The target is a bacterial sulfurtransferase of the TusA family.

Target sequence: MDETPKQLDCRGMRCPRPIIELAKAARKEAPGTVLEVLADDLAFESDVQAWCETTRATLLELKPLDGGGWRARIRLAG

Starting nanobody, numbered sequentially rather than by an antibody scheme: QVQLQESGGGLVQAGGSLRLSCAASGSLSSIRILGWYRQAPGKQREFVAISAGGESDYAGSVKGRFTISRDNAKNTVYLQMNSLEPEDTAVYYCNVLWGRRAYWGQGTQVTVSA

A model of the two together, with the target as the first chain:
Amino acid sequence: MDETPKQLDCRGMRCPRPIIELAKAARKEAPGTVLEVLADDLAFESDVQAWCETTRATLLELKPLDGGGWRARIRLAG
Amino acid sequence: QVQLQESGGGLVQAGGSLRLSCAASGSLSSIRILGWYRQAPGKQREFVAISAGGESDYAGSVKGRFTISRDNAKNTVYLQMNSLEPEDTAVYYCNVLWGRRAYWGQGTQVTVSA
Repeated sequence: MDETPKQLDCRGMRCPRPIIELAKAARKEAPGTVLEVLADDLAFESDVQAWCETTRATLLELKPLDGGGWRARIRLAG
Repeated sequence: QVQLQESGGGLVQAGGSLRLSCAASGSLSSIRILGWYRQAPGKQREFVAISAGGESDYAGSVKGRFTISRDNAKNTVYLQMNSLEPEDTAVYYCNVLWGRRAYWGQGTQVTVSA
């Protein structure tokens, strides 16, 4: 069984709602938890990087999706 | 580049209120994600509030007592702090997310006495 990160599907959300949902989810999870965020807002690529810097989380992956948008995989800080 | 300067901290009795301000250089209207964090002596910096796209969220310990807001015409972010408790004593930092980077102010001290 592959790694099963907790997924937040934020596609369709307006900027910057994906970051709000990410922040809410992160506060509920243990340090070291990997979250996967899907978002198609144009600012998400930049915003998620800054959010990881702010929270000292590790951005493990930031990939474009077919049809637009992004997939981010984030390891939460301890 | 975004530069931030906090003000409005000080000494207040428990139960009192303070309003912190964070003045931003450059246009705040182009900055979509703003927040407040705090750090008490000997502790890690902790989340207090975030404002994004007209929505706000708060740490559980301050929900209902603190309100984040912004005034784009004044390029200023605010944190209204009510019903202050000694445990709220900390240096408070405002923070903005812009251009893949996080920007921080230098902090303002809030001290709540019993």

All structures and outcomes here are computed rather than measured, so every statement about binding is a prediction drawn from a modeled interface.

## Mutant 1: Leu97 to Arg

Leu97, in the binder's CDR3 loop, rests against Ala50 and Trp51 on a target helix. Compared with the starting design, the binder carrying Leu97 to Arg shows a large loss of predicted affinity.

The mutant cannot be placed reliably on the target, so its contacts are unknown. A charged group is probably costly to bury against this nonpolar patch. The starting design remains the current lead.

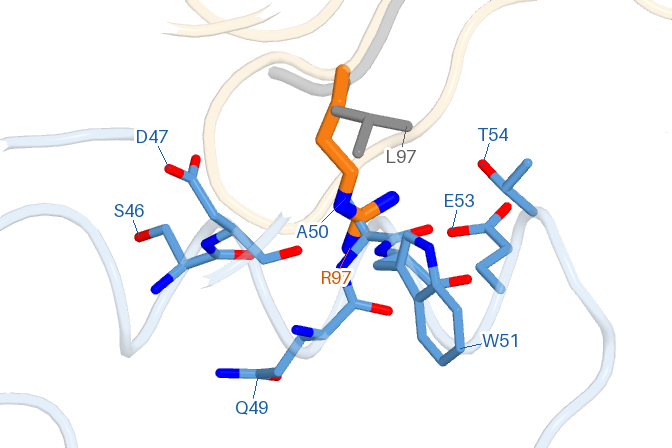
Leu97 to Arg is laid onto the earlier design's pose, with the old side chain gray, the new one orange and target residues, including Ala50, Trp51 and Thr54, blue. Only one of the repeated predictions is pictured each time, with dashes for its possible hydrogen bonds; the text counts only contacts that most of the models share.

## Mutant 2: Ile33 to Tyr, Asn95 to Thr, Arg100 to Tyr

Ile33 in CDR1 touches target Pro16, Ile19 and Asp47. In CDR3, Asn95 hydrogen-bonds to target Thr54, while Arg100 forms a salt bridge with Glu45 and lies along Ser46 and Gln49. Together, the three mutations appear to impair predicted binding severely.

No dependable pose emerges. Crowding at position 33 or loss of the polar pairings could be responsible, but the effects cannot be separated. None is kept.

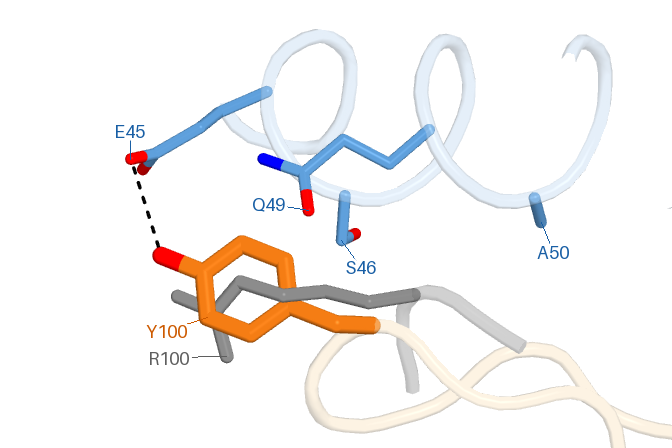
Arg100 to Tyr is shown with target Glu45, Ser46, Gln49 and Ala50.

## Mutant 3: Leu97 to Ile

This mutation reshapes the binder side chain facing target Ala50 and Trp51 while keeping it hydrophobic. Predicted affinity after the change is reduced.

The modeled placement is too uncertain to show contacts. Isoleucine branches closer to the backbone than leucine, which suggests that shape matters here and hydrophobicity alone is not enough. The current lead stands.

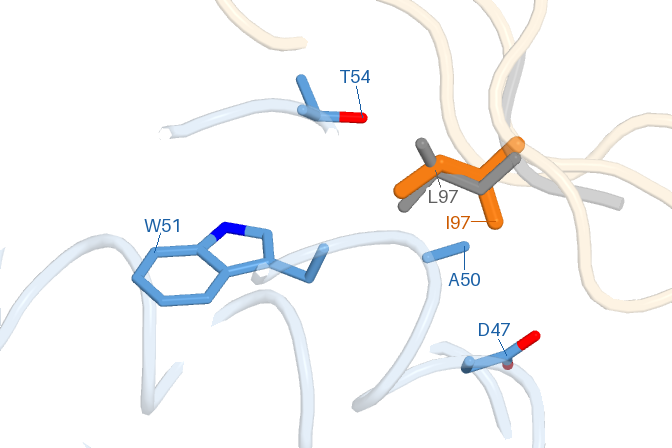
Leu97 to Ile is shown with target Asp47, Ala50, Trp51 and Thr54.

## Mutant 4: Ala52 to Phe, Gly53 to Asn

In CDR2, Ala52 sits against target Pro16 and Ile20, and Gly53 grazes Pro16. Relative to the current lead, the binder with both residues enlarged shows a steep drop in predicted affinity.

The complex has no trustworthy arrangement. This part of the loop may lie too close to the target to accept more bulk, though either mutation could be at fault. Both are dropped.

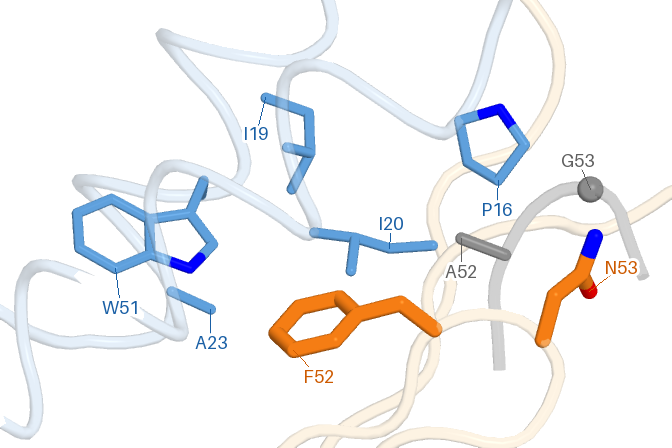
Ala52 to Phe and Gly53 to Asn are shown with target residues including Pro16, Ile19 and Ile20.

## Mutant 5: Ala52 to Gly, Glu55 to Asp, Leu97 to Trp

Binder Ala52 contacts target Pro16 and Ile20, Glu55 in the same loop forms a salt bridge with target Arg17, and binder Leu97 meets Ala50 and Trp51. The combined mutations appear to improve predicted binding, and this mutant becomes the current lead.

Gly52 only brushes target Cys15 and Pro16, while Asp55 keeps the salt bridge and leans on Pro16. Trp97 spreads across target Ile19, Asp47, Ala50 and Trp51 and hydrogen-bonds to Thr54. In exchange, binder Ile33 loses Ile19 and Asp47, and Asn95 loses its hydrogen bond to Thr54. The indole's reach may help, but so may the smaller CDR2 side chains.

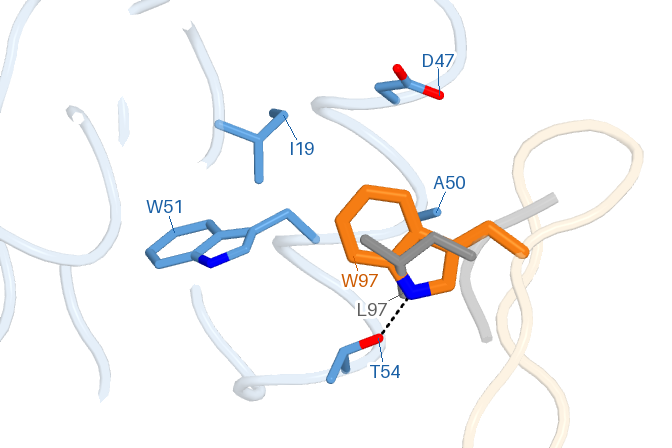
Leu97 to Trp is shown with target Ile19, Asp47, Ala50, Trp51 and Thr54.

## Mutant 6: Gly53 to Tyr, Asp57 to Phe

In the current lead's CDR2, Gly53 skims target Cys15 and Pro16, and Asp57 rests on target Ile20. With aromatic rings at both positions, computed affinity is reduced.

Tyr53 makes only glancing contact with Pro16, while Phe57 covers target Ile20, Ala23, Lys24 and Arg27. That broader packing does not explain the loss, although an acid may suit the basic Lys24 and Arg27 better than a ring does. Neither mutation is retained.

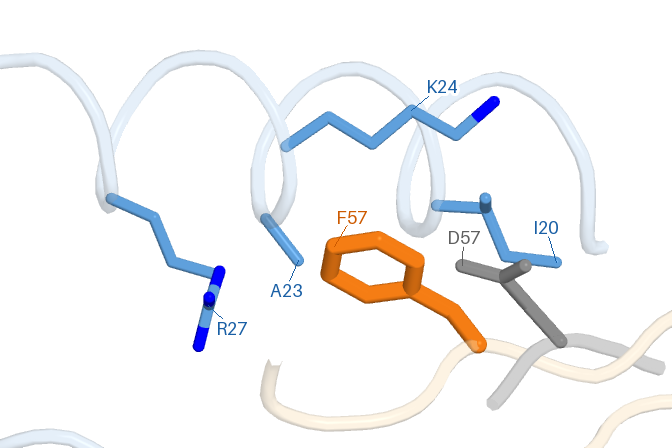
Asp57 to Phe is shown with target Ile20, Ala23, Lys24 and Arg27.

## Mutant 7: Gly52 to Thr

Binder Gly52 lies just within reach of target Cys15 and Pro16. Against the current lead, the binder carrying threonine here shows a large loss of predicted affinity.

No reliable pose is found. A branched side chain may not fit so near Pro16, or the loop may need glycine's backbone freedom. A size limit would also fit the result with phenylalanine in mutant 4. Gly52 stays.

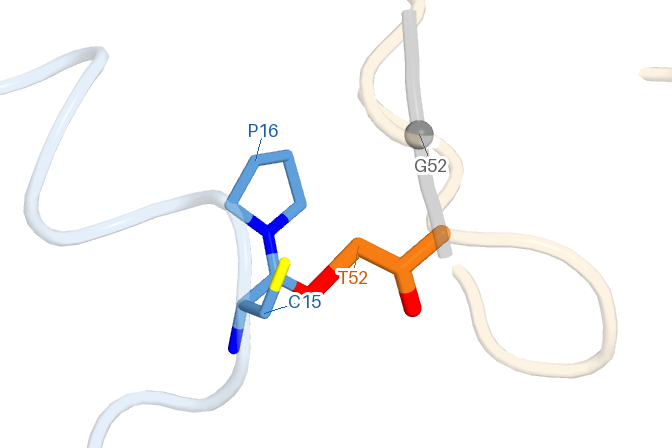
Gly52 to Thr is shown with target Cys15 and Pro16.

## Mutant 8: Trp97 to Gln

Binder Trp97 covers target Ile19, Asp47, Ala50 and Trp51 and hydrogen-bonds to Thr54. Changing it to glutamine appears to improve modeled binding, and Gln97 joins the current lead.

Gln97 lies against Ala50, Trp51 and Thr54 and keeps the hydrogen bond. Binder Ile33 regains target Ile19 and Asp47, and binder Arg32 picks up Pro16. The likely lesson is that a slim, neutral side chain can make the polar contact without taking space from CDR1. When judging a large residue, check what its neighbors give up.

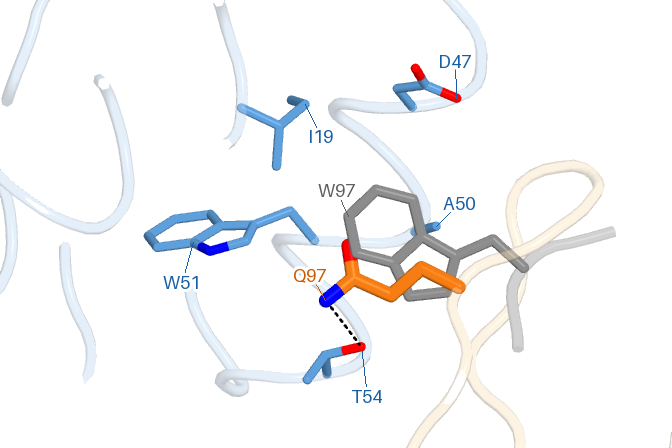
Trp97 to Gln is shown with target Ile19, Asp47, Ala50, Trp51 and Thr54.

## Mutant 9: Asp57 to Val, Tyr58 to Asp, Gln97 to Trp

Binder Asp57 now touches target Lys24 and forms a salt bridge with Arg27, which binder Tyr58 grazes. Gln97 sits on target Ala50, Trp51 and Thr54. Predicted affinity after the three mutations is reduced.

Val57 contacts target Ala23 and Lys24, and Asp58 takes over the Arg27 salt bridge, adding a backbone hydrogen bond. Trp97 reaches Ile19 and Asp47 again, this time without bonding to Thr54. Elsewhere, binder Tyr37 gains a hydrogen bond to Thr54 and Asp55 a salt bridge to Lys24, but binder Arg32, Ile33 and Arg101 lose target Pro16, Asp47 and Glu53, respectively. Mutant 8 suggests that tryptophan accounts for some of the decline. The current lead is unchanged.

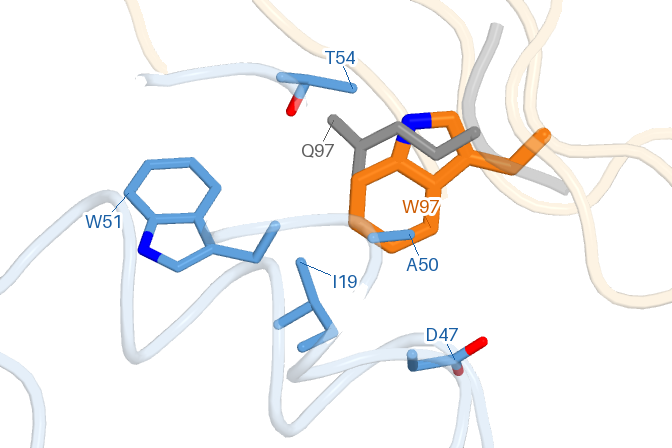
Gln97 to Trp is shown with target Ile19, Asp47, Ala50, Trp51 and Thr54.

## Mutant 10: Ser51 to Ile, Ala102 to Lys

Ser51 in CDR2 has marginal contact with target Ile20, and Ala102 in CDR3 nestles against target Glu53 and Thr54. Compared with the current lead, the double mutant shows a sharp loss of predicted affinity.

Its position on the target is unresolved. Lysine might seem a natural partner for Glu53, but there may be no room for it, and Ile51 could also disturb CDR2. Both are discarded.

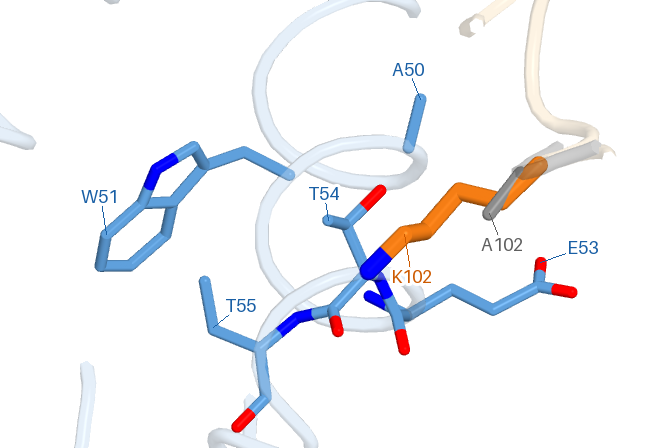
Ala102 to Lys is laid onto the earlier design's pose, with target residues including Glu53, Thr54 and Thr55.

## Mutant 11: Gln97 to Thr, Arg101 to Tyr

Binder Gln97 contacts target Ala50 and Trp51 and hydrogen-bonds to Thr54, while Arg101, also in CDR3, forms a salt bridge with target Glu53. These mutations appear to impair predicted binding.

Thr97 retains only Ala50, and Tyr101 merely brushes Ala50 and Glu53. Threonine seems too short to stand in for glutamine, and tyrosine cannot replace the charge. Either loss may matter, and neither mutation is kept.

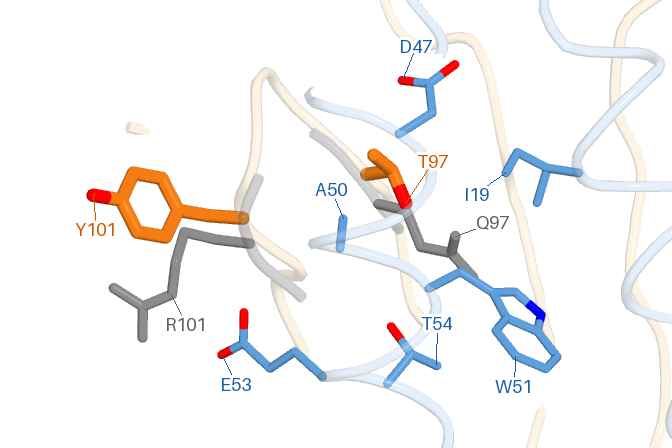
Gln97 to Thr and Arg101 to Tyr are shown with target residues including Ala50, Trp51, Glu53 and Thr54.

## Mutant 12: Arg101 to Gln

Here binder Arg101, the partner of target Glu53, changes alone to a polar but neutral residue. Computed affinity is reduced.

Gln101 only skims target Ala50 and Glu53. Binder Arg32 trades Pro16 for Ala43, and Gln97 loses its packing against Thr54. Together with mutant 11, this suggests that the salt bridge contributes, and Arg101 stays.

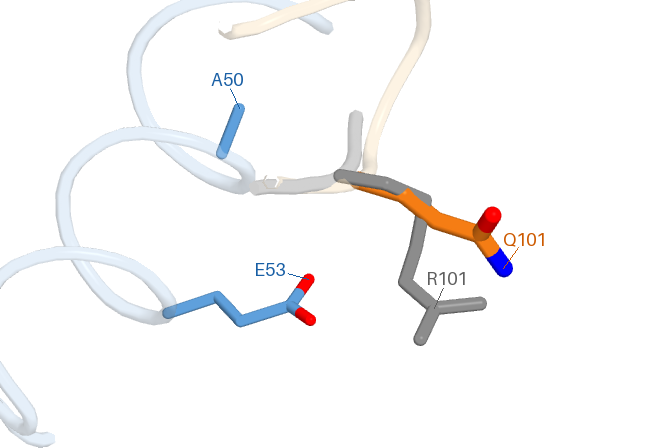
Arg101 to Gln is shown with target Ala50 and Glu53.

## Mutant 13: Ile33 to Gly, Asn95 to Asp, Arg101 to Thr

In the current lead, Ile33 contacts target Pro16, Ile19 and Asp47, Asn95 rests on Thr54, and Arg101 pairs with Glu53. The binder carrying all three mutations shows a large fall in predicted affinity.

There is no credible pose to inspect. The changes remove a hydrophobic side chain and make the binder more negative opposite an acidic helix, and both effects are plausibly harmful. None is carried forward.

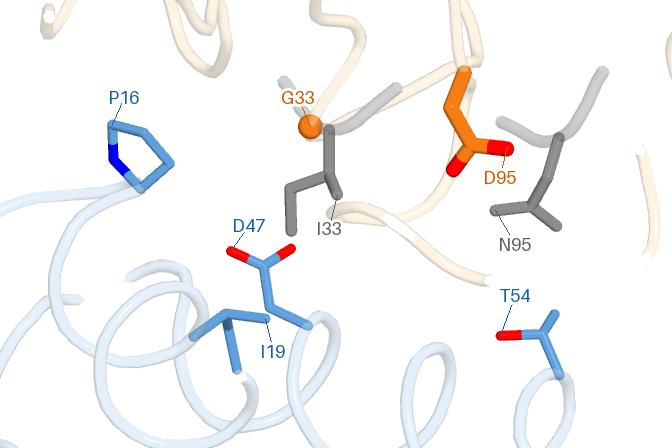
Ile33 to Gly and Asn95 to Asp are shown with target Pro16, Ile19, Asp47 and Thr54.

## Mutant 14: Ala102 to Leu

Binder Ala102 lies against target Glu53 and Thr54, and leucine adds bulk without charge. The mutation appears to impair modeled binding severely.

New contacts cannot be assigned with confidence. Since the mutant containing Lys102 also fares badly, limited space is the simplest shared explanation. Ala102 remains.

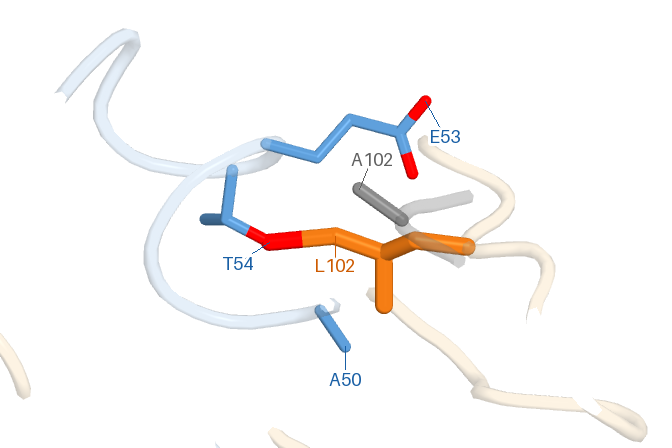
Ala102 to Leu is shown with target Ala50, Glu53 and Thr54.

## Mutant 15: Arg32 to Phe, Ile50 to Tyr

Arg32 in CDR1 lies along target Cys15 and Pro16 and forms a salt bridge with Asp47. Ile50 in CDR2 touches target Ile20 and Ala23. Predicted affinity after both mutations is greatly reduced.

The model gives no firm placement. Phenylalanine cannot form the salt bridge, and tyrosine may crowd the helix around Ile20, but their shares of the loss are unknown. The current lead holds.

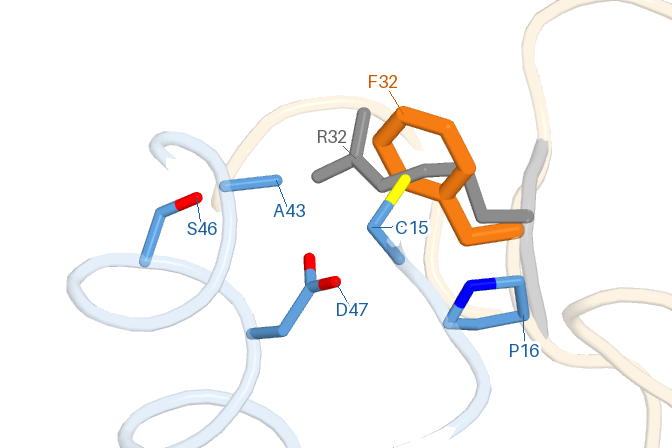
Arg32 to Phe is laid onto the earlier design's pose, with target residues including Cys15, Pro16 and Asp47.

## Mutant 16: Leu34 to Ile, Gly99 to Asp

Neither Leu34 in CDR1 nor Gly99 in CDR3 touches the target consistently. In comparison with the current lead, the binder carrying both mutations shows a gain in predicted affinity, and both are kept.

Ile34 still makes no stable contact, and Asp99 just reaches target Ser46. Nearby, binder Arg32 gains contact with target Ala43, and Arg100 gains a backbone hydrogen bond to Ser46. The mutated residues' own contacts do not explain the gain, so one or both may act by adjusting the loops.

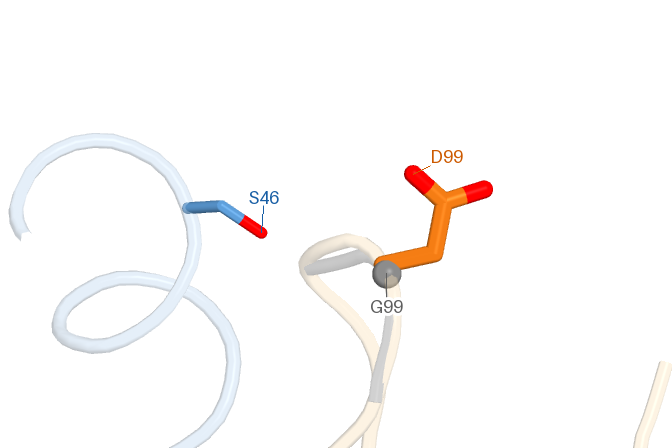
Gly99 to Asp is shown with target Ser46.

## The resulting design

The best design overall is mutant 16: QVQLQESGGGLVQAGGSLRLSCAASGSLSSIRIIGWYRQAPGKQREFVAISGGGDSDYAGSVKGRFTISRDNAKNTVYLQMNSLEPEDTAVYYCNVQWDRRAYWGQGTQVTVSA

It carries Leu34 to Ile, Ala52 to Gly, Glu55 to Asp, Leu97 to Gln and Gly99 to Asp. Its predicted binding is far better than that of the starting design, and its interface is modeled with moderate confidence.

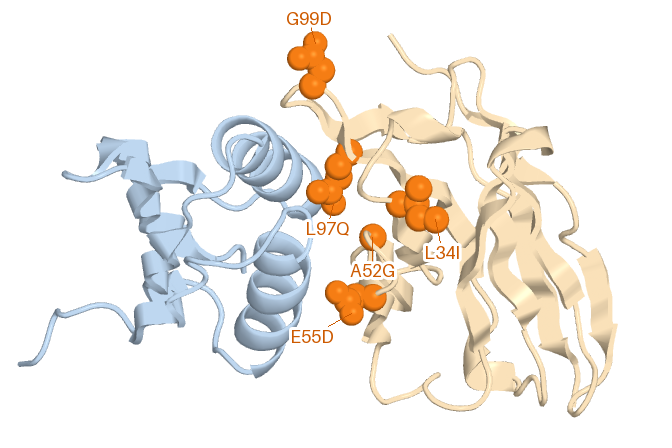
The whole final complex is shown with the target pale blue, the binder pale orange and the side chains that differ from the start as orange spheres.

## What the predictions favor

Against the target helix running from Ala43 to Thr55, the predictions favor positive binder residues opposite the acids: Arg32 with Asp47, Arg100 with Glu45 and Arg101 with Glu53. Only Arg101 is tested alone. At binder position 97 they favor glutamine, which lies on Ala50 and Trp51, hydrogen-bonds to Thr54 and seems to leave room for Ile33. Binder Asn95, Ala102 and the framework residues Tyr37 and Trp104 also gather around Thr54.

Along the target stretch from Cys15 to Arg27, the favored design keeps aliphatic side chains at binder Ile33 and Ile50, facing Pro16, Ile19 and Ile20. Binder Asp57 offers an acid to Lys24 and Arg27, and framework Phe47 rests on Arg27. Binder Asp55 ends up against Ile20, without its earlier salt bridge. Ile34 and Asp99 are supported only as a pair.

The predictions argue against enlarging binder positions 52 and 102, placing arginine or a beta-branched residue at 97, and removing the interface arginines. They favor side chains that fit closely and preserve their neighbors' contacts over those that simply cover more of the target.